The starting design is a 90-residue minibinder that lays its second strand alongside a strand of the target, an acyl-CoA thioester hydrolase from Halobacteria. Every structure and every change in binding described here is a computer prediction, not a measurement.

Target sequence: MSDDFEYETELQVRFADIDAMGHVNNATYATYLEQARVDYYADVLGVGLDDIDTVLVNLQIDYRHEITLDDETVTVAMGVTSIGESSVTVDYEVRAGDHVAATAETTQVYVDPDEGASRPLPETWVEKMEARRDE

Starting binder: GHMLLMGTIYVDGRPVRSTVFEVPGVDASRLEAWVRSPRGRRYLRAFYAIVRKSEAEIRADYGDRVSVTYEAFFLDEDVSIPLDVEALLR

Backbone model:
């Protein structure tokens, strides 16, 4: 059973993503996770890119399987595992074909865009994230 | 732009884990100055400590088969620059 991944998005594997060894570059996995977060904010929170006032304070990626151009797409599954006063922790599963290509974890902190200081998460974000987790 | 500090642990030449710190406001042209700055050195020390802890955990199982690389990746520029973090912190 997938560990409570309440959101998925599908991304294209681009030729530019492929390194000289024929595989998606390690750093590009972080790009897939970032795009998945952008998609989540739009689809679940109704928040556009210009209004995403979070800072990534932690990211860990555990690689399990290479991704190639022949995979064509990846699916990034996301599950919110912790909602703090100002922070959200998310687990990820990056899937290509029939394989889990990577697992990952990020923590984002909501910040004042002008000052950079942490701020409590908007109540509406917490409500929507919790509602999505309970579906 | 912003920079990702990336430390990747390999077993038998295959990547098994990356640790990533996001550093806003640093593009590739500013990297050399940033790594010498007090703030940059503080970030590098924290980053290095976390990667070293992960390395030690994995090395407990795999011994000399483990290697680690460090790099700065610049998302806006799609550029990766290798870092010798140990040399930078000496």

Binder V16, S18 and V20 make backbone hydrogen bonds with target Y63, I61 and L59, respectively. Along this seam, binder R14 and R17 form salt bridges with target E66 and D62, and binder E22 meets target L56 at the far end. Beside it, the binder leans on a target helix, with its M6 and F73 against A27 and its Y10 hydrogen-bonded to N26. This design is the initial baseline, and only a step that improves on the baseline is carried forward.

The first step, R14H, leaves computed binding about the same. The arginine's salt bridge with target E66 gives way to a glancing contact from histidine, which suggests that this charge pair contributes little.

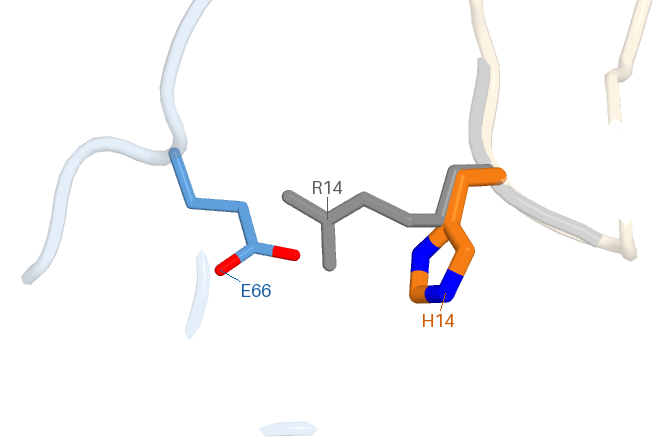
R14H beside target E66, with the old side chain in gray, the new one in orange and target residues in blue. Throughout, dashed lines are the polar contacts of just the one model drawn; the discussion ignores those that don't recur across predictions.

T8Y, on the first strand, also makes no real difference to computed binding. Threonine only brushes target N26 and Y63, whereas the larger tyrosine rests against N26. The added contact brings no evident benefit, so threonine stays.

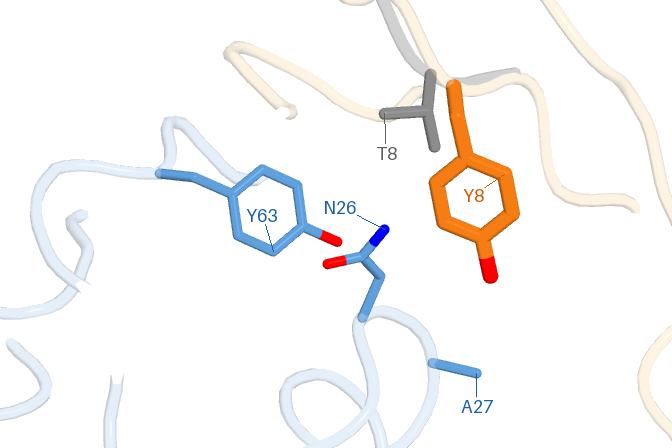
T8Y with target N26, A27 and Y63.

With S18W, computed binding goes down sharply. Serine sits in the middle of the paired strand, its backbone bonded to target I61 while it nestles against and hydrogen-bonds to Y63. The tryptophan variant cannot be placed reliably on the target, plausibly because the bulky ring keeps the strands apart.

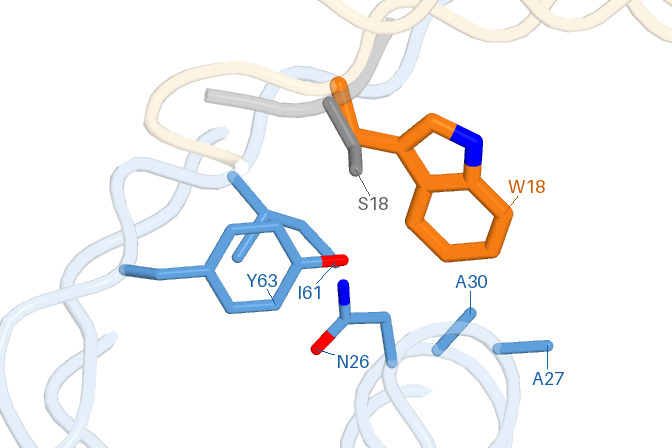
S18W among target N26, A27, A30, I61 and Y63.

R17E sends computed binding far down as well. Arginine lies against target Q60 and pairs with the negative charge of D62. There is no trustworthy model of the glutamate complex, but turning that attraction into repulsion is a likely cause.

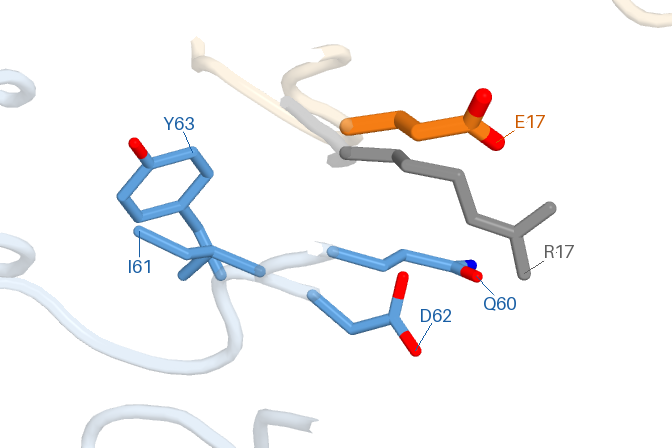
R17E with target Q60, I61, D62 and Y63.

Under S18V, computed binding drops steeply. Valine lacks the hydroxyl that serine can offer target Y63, and the variant finds no convincing way to dock. Since valine is much smaller than tryptophan, the trouble here may involve lost polarity as well as bulk.

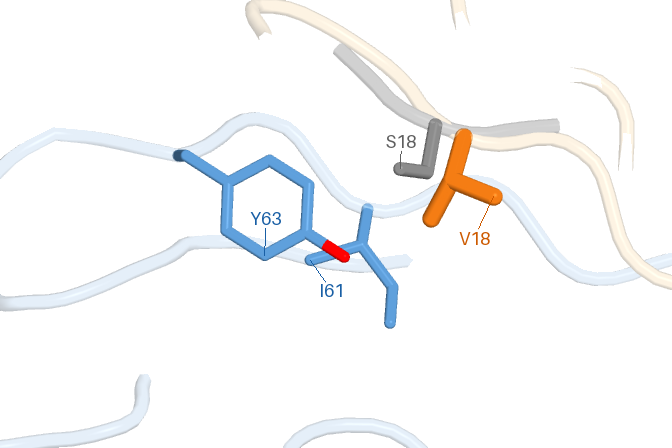
S18V next to target I61 and Y63.

E22S lowers computed binding. Glutamate rests on target L56 and hydrogen-bonds to its backbone. Serine may be too short to do the same, although the variant's placement is too uncertain to confirm that.

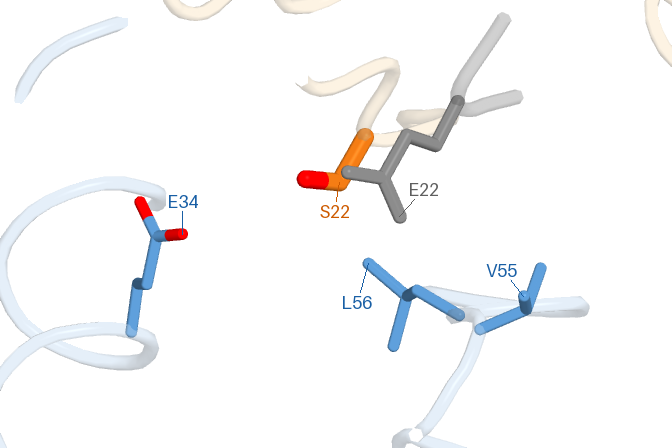
E22S with target E34, V55 and L56.

With T19N, computed binding goes up sharply. Threonine, midway along the pairing strand, only grazes target L59, while asparagine, whose amide reaches farther, hydrogen-bonds to target Q60. Further along, binder F21 now settles against target V57, and binder E22 adds a backbone-to-backbone hydrogen bond with target L56. The substitution seems to help the strands zip together over a longer stretch, and it enters the baseline.

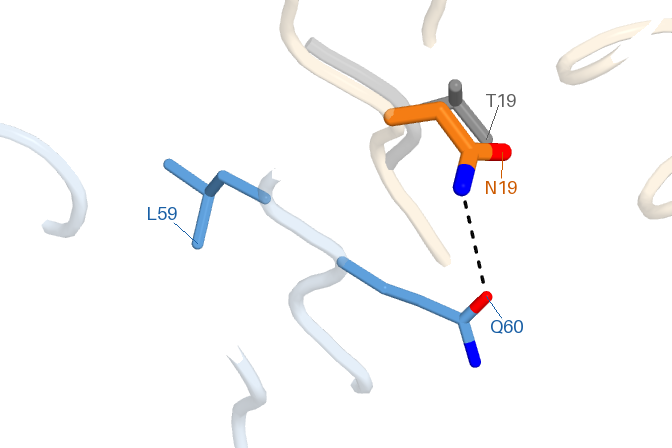
T19N beside target L59 and Q60.

S54E, in the binder's second helix, takes computed binding a long way down. Neither serine nor glutamate makes much contact with target Q60, yet the bond from binder N19 to Q60 disappears, as does the packing of binder F21 on target V57. A longer, charged neighbor may disturb the arrangement around Q60.

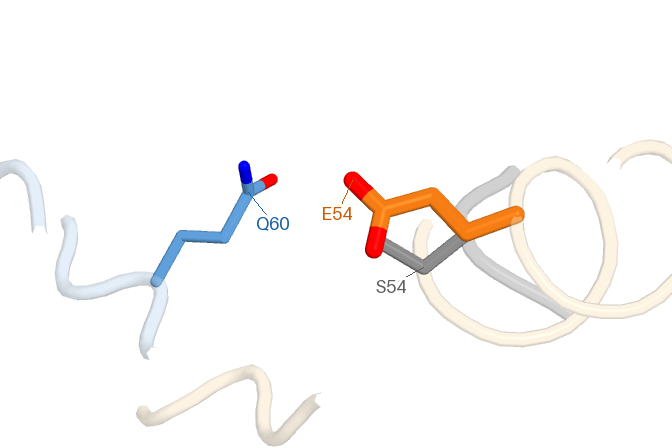
S54E near target Q60.

Computed binding rises with F21I. Phenylalanine lies against target V57, whereas isoleucine only skims L56 and V57, so direct contact does not explain the gain. The adjacent binder E22 does pick up packing with target V55, and a beta-branched residue may suit the strand's shape. The baseline is now T19N/F21I.

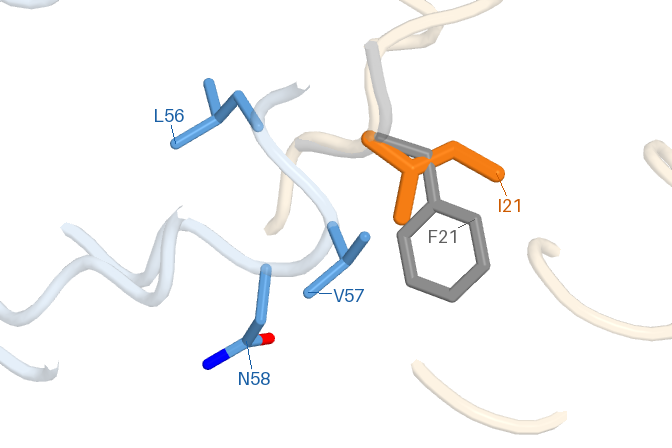
F21I with target L56, V57 and N58.

R30Q leaves computed binding essentially level. This position is in the binder's first helix, where neither arginine nor glutamine keeps any lasting contact with the target, and the substitution is not kept.

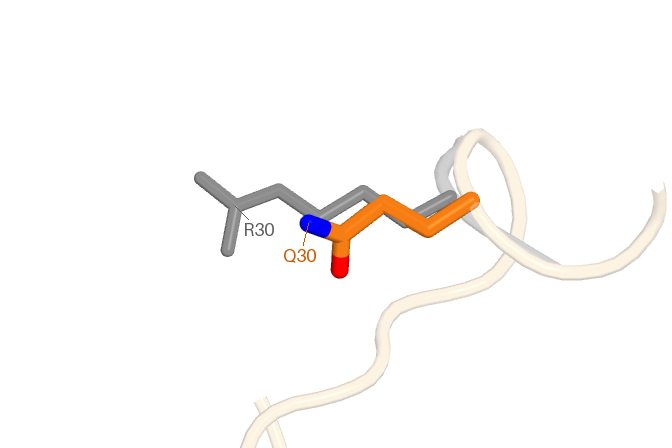
R30Q, with no target residue near enough to show.

After E22L, computed binding falls heavily. In the baseline, glutamate lies against target V55 and L56 and is tied to the L56 backbone by hydrogen bonds, while leucine hardly reaches either residue. Binder P24 also comes off target V55, and the distant links from binder Y10 and R14 to target N26 and E66 are lost. Since serine fares poorly here too, the position appears to need both length and a polar tip.

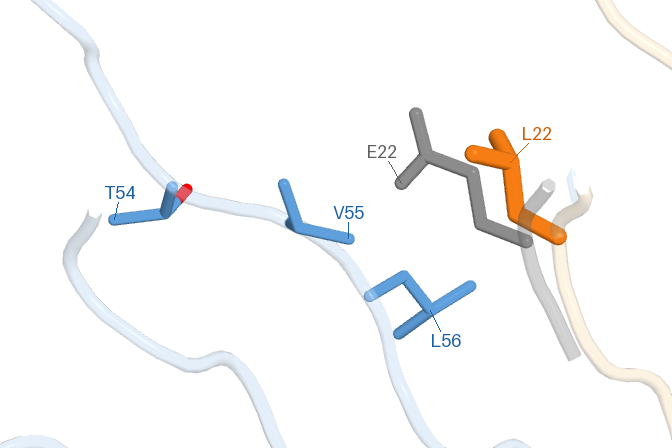
E22L with target T54, V55 and L56.

S18V, this time on the T19N/F21I baseline, again brings computed binding down. Valine keeps the backbone bond with target I61 and packs against both I61 and Y63, but the hydrogen bond to Y63 is gone. On the target helix, binder M6 loses its hold on N26 and A27, and binder Y10 its bond to N26. Nonpolar packing apparently cannot replace what the small hydroxyl provides.

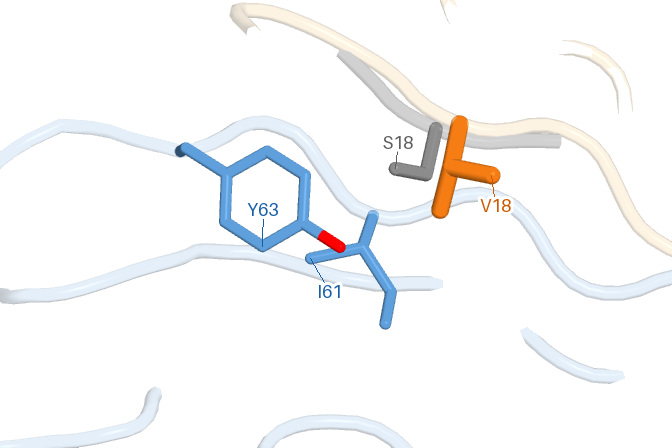
S18V in this step, with target I61 and Y63.

Computed binding holds about steady with V16N. Valine and asparagine make the same backbone hydrogen bond with target Y63, so this position probably works mainly through its main chain. The baseline keeps valine.

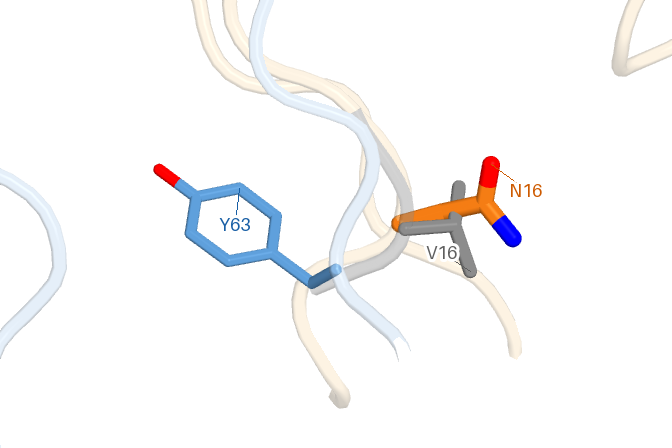
V16N beside target Y63.

With R17K, computed binding goes down. Lysine retains the positive charge and the packing on target Q60, but it hydrogen-bonds to Q60 and makes no salt bridge with D62. Binder N19 meanwhile loses its own bond to Q60, as though the two side chains compete for one partner.

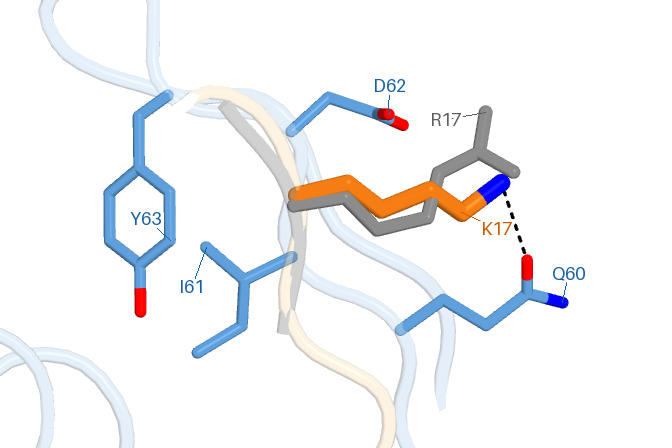
R17K with target Q60, I61, D62 and Y63.

R17I produces a large fall in computed binding. Isoleucine still rests against target Q60 but has no charge to offer D62. Taken with the glutamate and lysine results, this points to the salt bridge as arginine's main contribution.

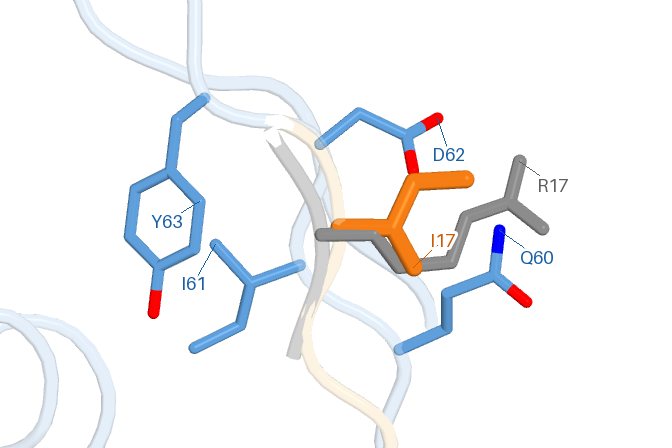
R17I alongside target Q60, I61, D62 and Y63.

L75P, in a binder loop, moves computed binding up. Leucine makes only faint contact with target T31 and E34, and proline only with E34, so the local contacts offer little explanation. Elsewhere, binder S18 gains packing against target I61. Proline may stiffen the loop and help the sheet seat itself, and it joins the baseline.

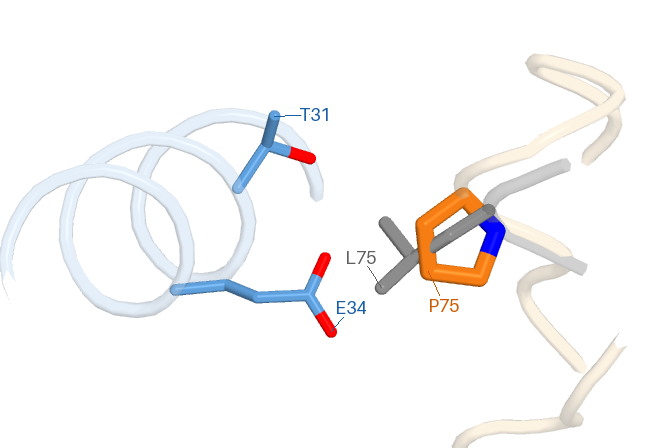
L75P near target T31 and E34.

The best design of the series is T19N/F21I/L75P, with a confidently modelled interface and computed binding far above that of the start.

Final binder: GHMLLMGTIYVDGRPVRSNVIEVPGVDASRLEAWVRSPRGRRYLRAFYAIVRKSEAEIRADYGDRVSVTYEAFFPDEDVSIPLDVEALLR

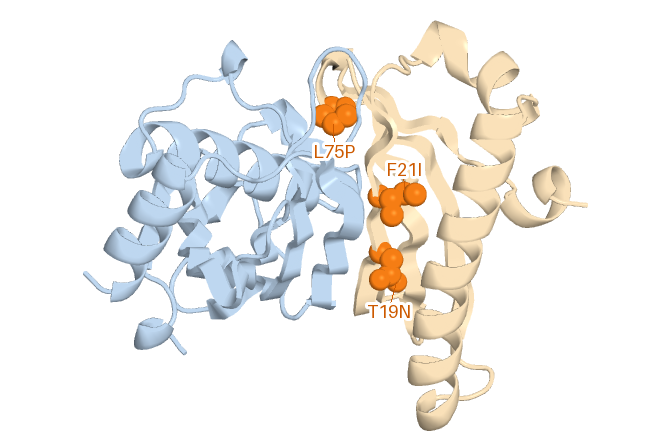
The whole final complex, with the target in pale blue, the binder in pale orange and the side chains of T19N/F21I/L75P as orange spheres.

The predictions favor a binder strand that pairs with the target from L56 to Y63, through the backbones of binder positions 16, 18, 20 and 22. Along that strand they favor arginine at 17 to reach target D62, a small serine at 18 to hydrogen-bond with target Y63, asparagine at 19 for target Q60, and glutamate at 22 to hold target V55 and L56. Isoleucine at 21 and proline at 75 appear to help indirectly. Binder M6, Y10 and F73 cover the target helix at N26 and A27, though no step varies them, while binder positions 8, 14, 16 and 30 each tolerate the one alternative tried. The changes to avoid, by these predictions, are a larger nonpolar residue at 18, any replacement at 17 that gives up the salt bridge, a short or nonpolar residue at 22, and glutamate at binder position 54 beside target Q60.